Mutations in an antibody Fv directed at a bacterial cytoplasmic protein

The target was a bacterial cytoplasmic protein with the sequence: MIVGVARAELSLPGARGLKDKRRLVKSLVERAQHRFRVSAAEIDHHDTWRRAAVGFACVSTSTRHAHEILSEIAGFVERQDEIVLMDFQVEIR

The starting Fv, numbered sequentially along each chain, was: VH: EVKLEESGGGLVQPGGSMKLSCVASGIKFNNYFMSWVRQSPEKGLEWVAEIKPKFLSYATHYAASVKGRFTISRDDSKSSVYLQMNNLRPEDTGIYYCTTMNFTIKLLAYWGQGTSLTVSS VL: DIVLTQSPASLAVSLGQRATISCRASESLKRKKLSLLNWFQQRPGQPPKLLIYAASNLQSGVPARFSGSGSGTDFSLNIHPMEEDDTAMYFCQQSKTDDITFGGGTKLEIK

Folding the sequences together gives this model.
């Protein structure tokens, strides 16, 4: 069993307050969960309205397939209009 | 503390070859985009090449001025990035910096001290 | 390639005063809701150091006296109050395209 994990560090320079940040991050998390069938959650910077950290986890039978899923997630996050992907750290467990 | 250290520069004749190396420490190297940027009095700062991490298949991209002549590569086990430069021209002269690059906005957050390359007869 | 034109080429500013450096792009640097223009400082004998990303966002560890503004094609870097350590070259850089480019630089000195 292979578990792929990622930590995405996000900047939200256009966020107008903490409520606005939470809306953007919740939408991102929910859409990623639905599209990729992965576990996802906001994992850090909860009280900072211009930053967020989101964790992702997927289960696979191969390292190659786990990397493919995580690379697709990274591309998805990068294409979001109001979110800047600042860092994307990957680990295979 | 993040540290990037370049080496391999020097004097070379036009048409010659040179390989630059950069060793990184203080980061999870295998997760970073790596890039080379050069600086000369004539052209200022000029991005040269990038290489993506393994989970993005080590994909590469080159400036038009060096495409076909330069090859960027990396060895994650040595936390190193390389630039093989062939068919060198006088306009390739400059200081070559190793940099990290952000995935989405091409952010050049960490820079080495640079290594000098001179292409001259 | 996107051309970035900086002005002035050289600027001298008294301690405690405001320095303003301009960068103009040959085409819009907007992608979605961001203007993808970054600012760097290069002290003599040192590599460039990132100051500002996406037009107005301060990089971690950079003093608040640095600020960026502008969108589309016209951008400014402001330093207020000017301090001795700010003597350096300053460069803008666009990341709208995969073929990133830099401005020609502005030399900033204490008057």
């Amino acid at each position: 069993m292979i578990v792929g994990v990622a930590r995405a560090e996000l900047s939200l320079p256009g966020a107008r307050g903490l409520k606005d940040k939470r809306r953007l991050v919740k939408s991102l998390v929910e859409r990623a969960q639905h599209r990729f069938r992965v576990s996802a959650a906001e994992i850090d910077h909860h009280d900072t309205w211009r930053r967020a950290a989101v964790g992702f986890a997927c289960v696979s039978t191969s390292t190659r397939h786990a990397h493919e899923i995580l690379s697709e997630i990274a591309g998805f996050v990068e294409r979001q209009d109001e979110i800047v992907l600042m860092d994307f750290q990957v680990e295979i467990r | 503390e993040v540290k990037l250290e370049e080496s391999g520069g020097g004097l070379v004749q036009p048409g010659g070859s040179m390989k630059l190396s950069c060793v990184a420490s203080g980061i999870k190297f295998n997760n970073y985009f790596m890039s080379w940027v050069r600086q000369s009095p004539e052209k200022g700062l000029e991005w040269v090449a990038e290489i993506k991490p393994k989970f993005l298949s080590y994909a590469t991209h080159y400036a038009a001025s060096v495409k076909g002549r330069f090859t960027i590569s990396r060895d994650d086990s040595k936390s190193s990035v390389y630039l093989q430069m062939n068919n060198l021209r006088p306009e390739d002269t400059g200081i070559y910096y190793c940099t990290t690059m952000n995935f989405t906005i091409k952010l050049l957050a960490y820079w080495g001290q640079g290594t000098s390359l001179t292409v001259s007869s | 390639d996107i051309v970035l034109t900086q002005s002035p080429a050289s600027l001298a500013v008294s301690l405690g005063q405001r320095a303003t450096i301009s960068c103009r792009a040959s085409e819009s640097l907007k992608r979605k809701k961001l203007s993808l223009l970054n600012w760097f400082q290069q002290r003599p004998g040192q590599p460039p150091k990132l100051l500002i990303y996406a037009a107005s966002n301060l990089q971690s560890g950079v003093p608040a006296r640095f600020s960026g503004s502008g969108s589309g094609t016209d951008f400014s870097l402001n330093i207020h109050p000017m301090e001795e350590d700010d003597t350096a070259m300053y460069f803008c850089q666009q990341s709208k395209t995969d073929d990133i480019t830099f401005g020609g630089g502005t030399k900033l000195e204490i008057k």

All structures and binding effects described here were computed, and none was observed experimentally.

(1) Following heavy L56N and F103Y, the target was predicted to be bound worse than by the reference, initially the starting Fv. In CDR-H2, Asn56 replaced nonpolar contact with target Ser71 by a hydrogen bond. In CDR-H3, Tyr103 kept the phenylalanine's contacts with target Ala74 and Leu85 but lost Glu78. The added polar groups may not have repaid the cost of shedding water.

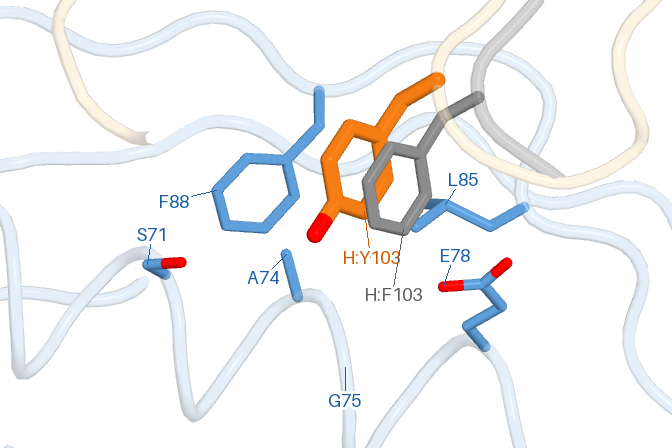
Heavy F103Y near target Ala74, Glu78 and Leu85, with the old side chain gray, the new one orange and target residues blue. Each close-up shows one of several predicted models, with close polar atoms joined by dashes; the text counts only contacts that most of the models share.

(2) The mutant with heavy F55L and light Y53I looked like a large step backward in predicted binding. Heavy Leu55 reached the same target residues as Phe55: His67, Leu70, Ser71, Phe88 and Val90. Light Ile53, in the framework, still touched target Met86. Unchanged partners left the loss unexplained, although smaller aliphatic side chains may have covered these surfaces less fully than the rings.

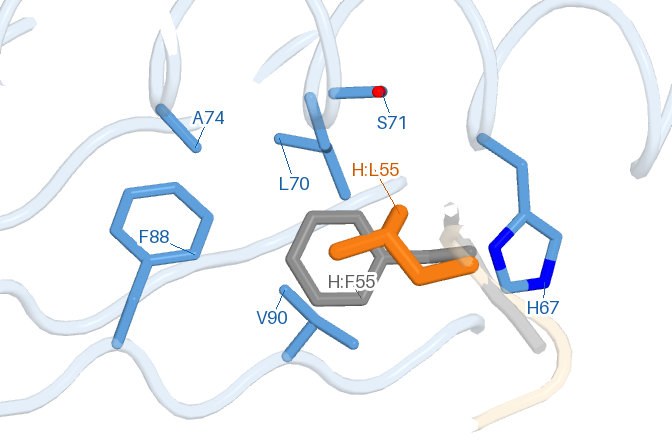
Heavy F55L among target His67, Leu70, Ser71, Phe88 and Val90.

(3) Relative to the reference, heavy N31R with light Y53W seemed to disfavor the modelled complex. Heavy Asn31, in CDR-H1, had lain against target Gln89 and Val90 and hydrogen-bonded to the Val90 backbone. Arg31 gave up Val90 for a hydrogen bond to Gln89 and a salt bridge with Glu91, while light Trp53 stayed on target Met86. An exposed charge pair may have been a poor exchange for the backbone bond.

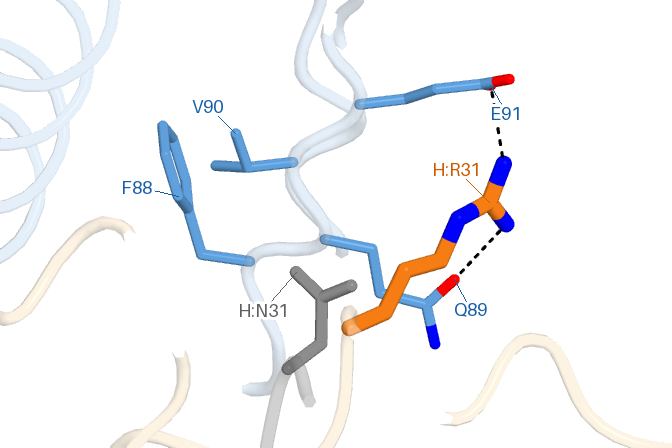
Heavy N31R beside target Gln89, Val90 and Glu91.

(4) The variant combining heavy F55L and F103T was predicted to bind far less strongly than the reference. It could not be placed reliably on the target, so its contacts were unknown. Removing both the ring beside target Leu70 and Phe88 and the ring beside Ala74 and Leu85 plausibly left too little hydrophobic surface to hold the Fv in position.

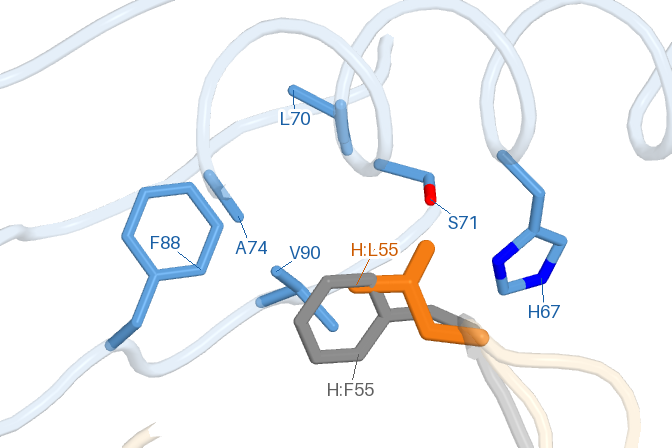
Heavy F55L with target His67, Leu70, Phe88 and Val90.

(5) Under heavy N102T and light L34I, the computed interaction with the target was essentially unaffected, and the reference was retained. Heavy Asn102 had hydrogen-bonded to the backbone of target Leu85 and Met86, whereas Thr102 only grazed Met86. Light Ile34, in CDR-L1, preserved contact with target Pro13 and Val84. A new hydrogen bond from heavy Asn31 to target Gln89 may have offset the lost bonds.

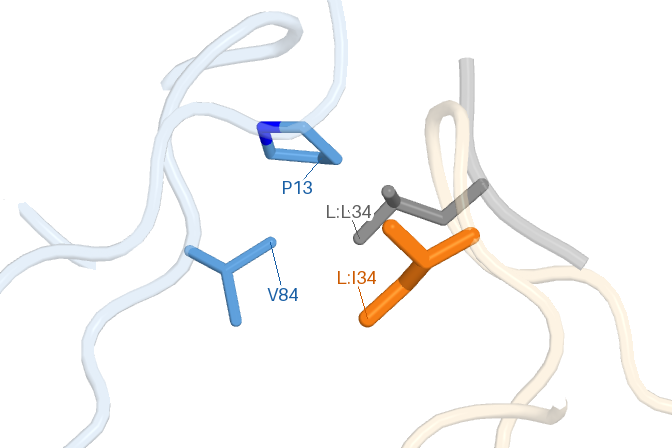
Light L34I next to target Pro13 and Val84.

(6) Following heavy T104I and light K32R, the target was expected to be bound far worse than by the reference. Heavy Ile104 extended the threonine's contacts from target Glu78 and Leu85 to Met86 and Asp87, but heavy Phe103 lost Leu85. Light Arg32 gained a salt bridge with target Glu78 and shifted a backbone hydrogen bond from Arg79 to Gln80, abandoning the lysine's packing along Arg79 to Asp81. The larger side chains may have disturbed the fit of both loops.

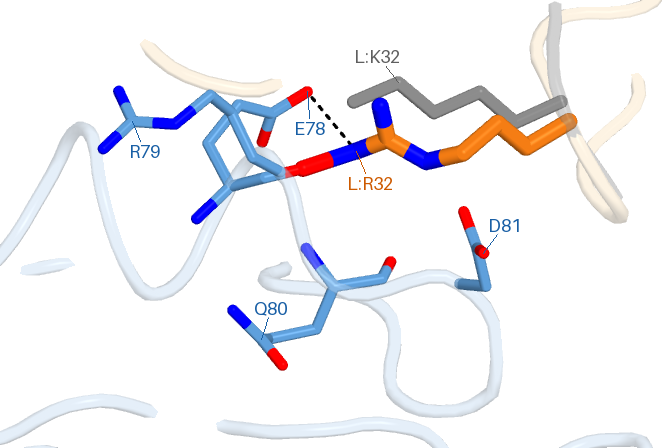
Light K32R near target Glu78, Arg79, Gln80 and Asp81, with the old binder laid onto the new pose.

(7) The mutant with heavy F103P and light Y53K looked like a setback in the predictions. Heavy Pro103 touched target Asp87 instead of Ala74, Glu78 and Leu85, and light Lys53 found no lasting partner. Light Lys32 reached target Val84, but light Lys33 lost its salt bridge with Glu82. Losing aromatic coverage, or constraining CDR-H3 with proline, could have accounted for the decline.

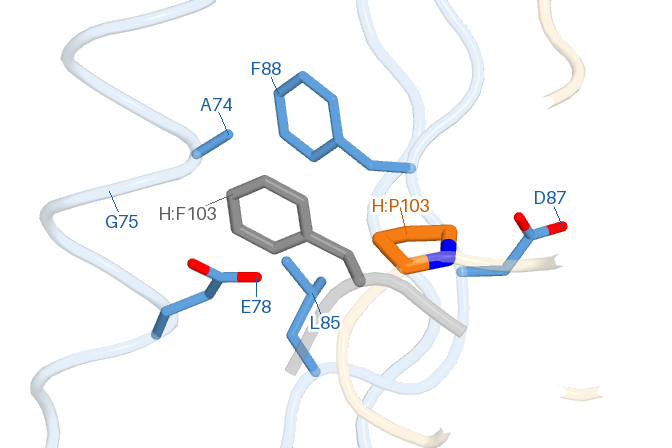
Heavy F103P with target Ala74, Glu78, Leu85 and Asp87.

(8) Relative to the reference, heavy N30Y with F103H was predicted to favor complex formation, and this variant became the reference. Tyr30 brushed target Val90 and Glu91, where Asn30 had made no stable contact. His103 traded target Ala74 and Leu85 for a hydrogen bond to Glu78, suggesting that a compact polar ring suited this acidic helix residue. Heavy Thr104 also bonded to Glu78, heavy Asn31 bonded to Gln89, and light Lys32 reached Val84. Heavy Asn102 lost its bond to target Met86, and light Tyr53 its contact there. Neither mutation could be credited alone.

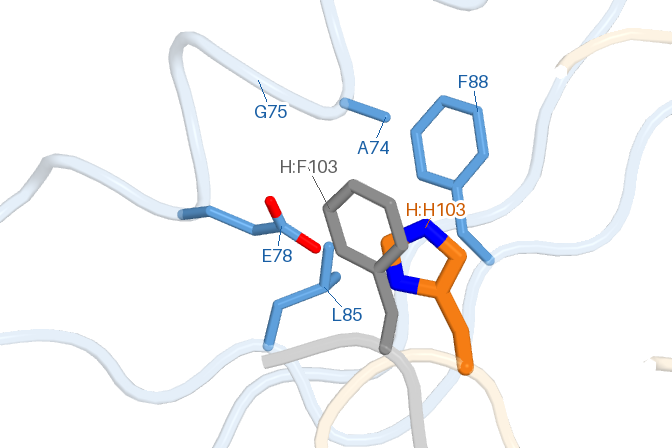
Heavy F103H near target Ala74, Glu78 and Leu85.

(9) The variant carrying heavy N31S and F55N bound far less strongly than the new reference in the calculations. No dependable binding arrangement emerged. Serine may have been too short to reproduce the Asn31 bonds to target Gln89 and Val90, and asparagine was probably too small and polar for the largely hydrophobic patch that Phe55 had covered.

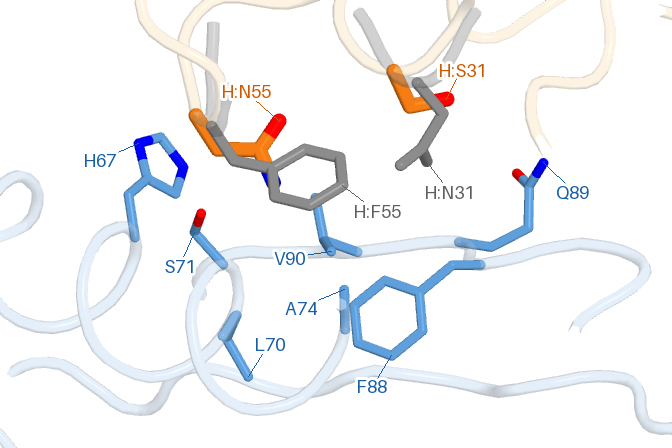
Heavy F55N and N31S near target His67, Leu70, Phe88, Gln89 and Val90, with the variant laid onto the earlier design's pose.

(10) Under light L34I alone, interaction with the target was predicted to be about the same, and the mutation was not kept. Ile34 met target Pro13 and Val84 as leucine had, and light Tyr53 regained target Met86. Consistent with variant 5, this nonpolar spot appeared to accept either isomer.

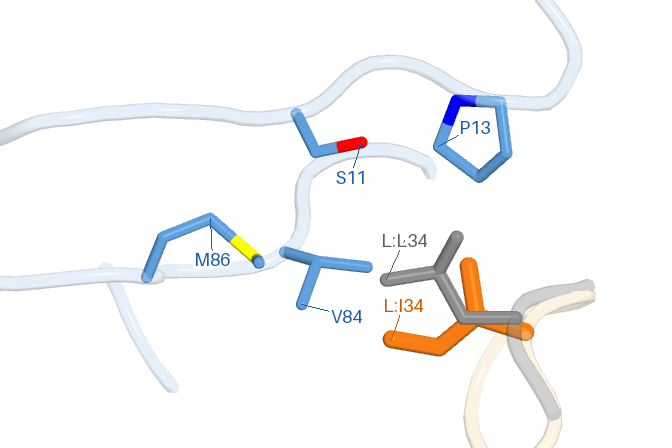
Light L34I with target Ser11, Pro13, Val84 and Met86.

(11) Following light R31Y, the target was predicted to be bound better than by the reference, and the mutation was carried forward. Arg31, in CDR-L1, had made no persistent contact, whereas Tyr31 rested against target Val84. As the only change, it accounted for the gain, probably because its ring covered more of a hydrophobic strand residue already contacted by light Lys32 and Leu34.

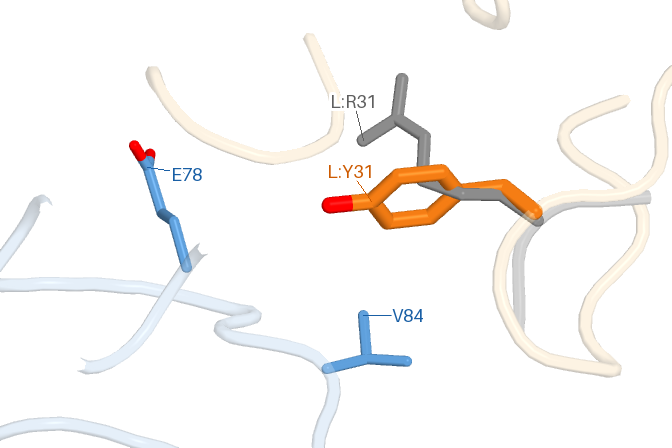
Light R31Y near target Glu78 and Val84.

(12) The mutant with heavy N31F and T104I looked like a large step backward in modelled affinity. Phe31 lay across target Gln89, Val90 and Glu91 but could not make the asparagine's hydrogen bonds. Ile104 touched target Glu78 and Leu85 but lacked the bond that Thr104 made to the Leu85 backbone in this reference. Heavy Tyr30 gained contact with target Glu91, while heavy Leu56 left Ser71. Nonpolar contact apparently did not compensate for the lost hydrogen bonds.

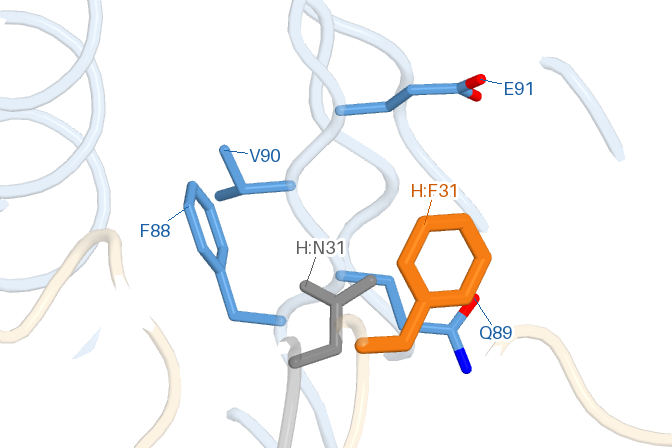
Heavy N31F beside target Gln89, Val90 and Glu91.

(13) Relative to the reference, heavy K54L with T104H seemed to leave predicted complex formation unaffected, and neither was adopted. Leu54, in CDR-H2, contacted target His67 as the lysine had. His104 stayed against target Leu85 and replaced the backbone bond there with a hydrogen bond to Glu78. A larger residue thus appeared tolerable at heavy 104 when it offered the glutamate a partner.

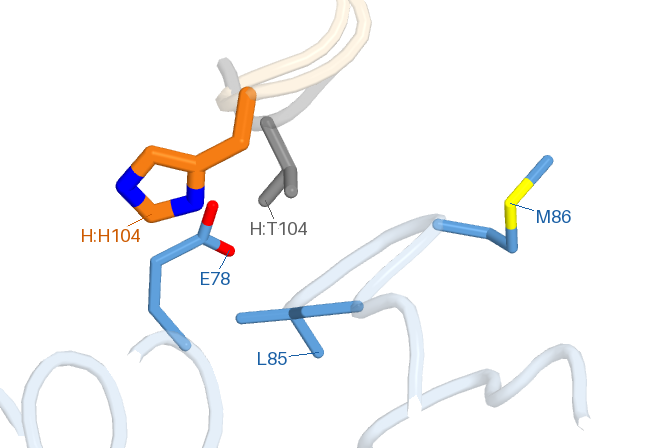
Heavy T104H near target Glu78, Leu85 and Met86.

(14) The variant with heavy K54E and T104G was computed to bind more strongly than the reference and replaced it. Glu54 remained against target His67 without a salt bridge. Gly104 gave up the bond to target Leu85 and only skimmed Glu78, Leu85 and Met86. However, heavy His103 gained a backbone-to-backbone hydrogen bond with target Asp87, and heavy Phe55 recovered contact with Leu70. Glycine may have let CDR-H3 settle against the strand, although a contribution from Glu54 could not be excluded.

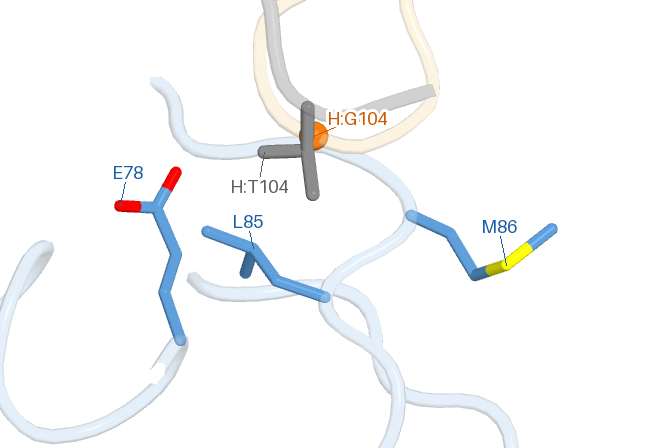
Heavy T104G with target Glu78, Leu85 and Met86.

(15) Under heavy N31L and G104D, the predicted interaction was strongly disfavored. Leu31 touched target Gln89 and Glu91 but lost Val90 and the asparagine's hydrogen bonds. Asp104 pressed against target Leu85 and Glu78, where like charges probably repelled. Heavy Tyr30 gained a bond to target Glu91 and heavy His103 reached Leu85, but heavy Phe55, Leu56 and Asn102 lost their links to Leu70, Ser71 and the Met86 backbone, respectively.

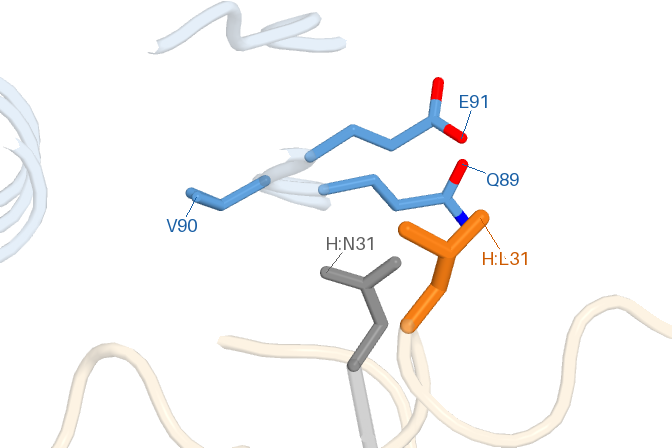
Heavy N31L beside target Gln89, Val90 and Glu91.

(16) Following heavy G104L alone, the target was expected to be bound worse than by the reference. Leu104 made fuller contact with target Glu78 and Leu85 than glycine had, yet heavy Asn102 and His103 lost their bonds to the backbone of target Met86 and Asp87, and heavy Phe55 lost Leu70. Nonpolar bulk here probably held CDR-H3 away from the strand.

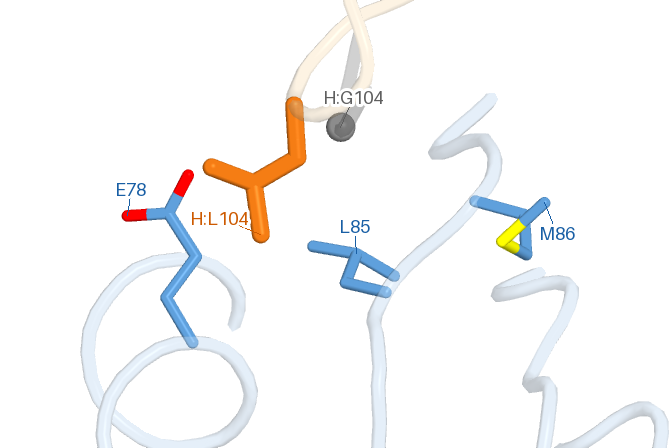
Heavy G104L near target Glu78, Leu85 and Met86.

The best design was variant 14, which carried heavy N30Y, K54E, F103H and T104G and light R31Y. Its interface was modelled with confidence, and it was predicted to bind far better than the starting Fv.

Its sequence was: VH: EVKLEESGGGLVQPGGSMKLSCVASGIKFYNYFMSWVRQSPEKGLEWVAEIKPEFLSYATHYAASVKGRFTISRDDSKSSVYLQMNNLRPEDTGIYYCTTMNHGIKLLAYWGQGTSLTVSS VL: DIVLTQSPASLAVSLGQRATISCRASESLKYKKLSLLNWFQQRPGQPPKLLIYAASNLQSGVPARFSGSGSGTDFSLNIHPMEEDDTAMYFCQQSKTDDITFGGGTKLEIK

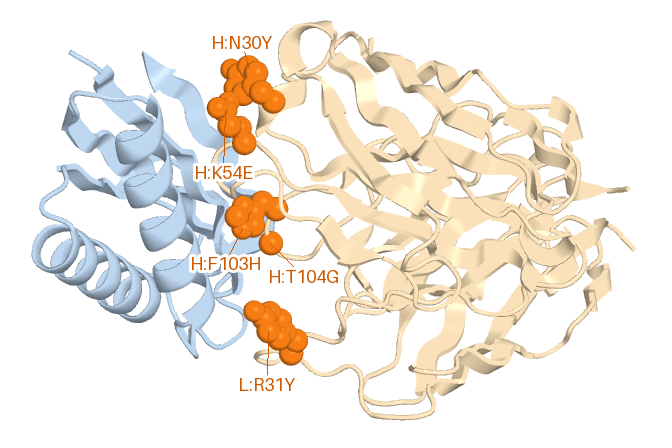
The whole final complex, with the target pale blue, the binder pale orange and side chains that differ from the start as orange spheres.

Overall, the predictions favored a binder spanning the target helix from His67 to Glu78 and the strand from Val84 to Glu91. They favored an aromatic Phe55 on the heavy chain over target Leu70, Phe88 and Val90, and the short amide of heavy Asn31 bonded to Gln89 and the Val90 backbone. Every variant replacing either residue fared worse, although each carried a second mutation. In CDR-H3, the preferred combination was His103, bonded to target Glu78 and the Asp87 backbone, with Gly104 beside it and Asn102 bonded to the Met86 backbone. On the light chain, the predictions favored Tyr31 on target Val84, Leu or Ile at 34 against Pro13, and Lys32 bonded to the backbone from Glu78 to Ile83. They argued against aliphatic bulk or negative charge at heavy 104, and against giving up backbone hydrogen bonds merely to add nonpolar contact or a salt bridge.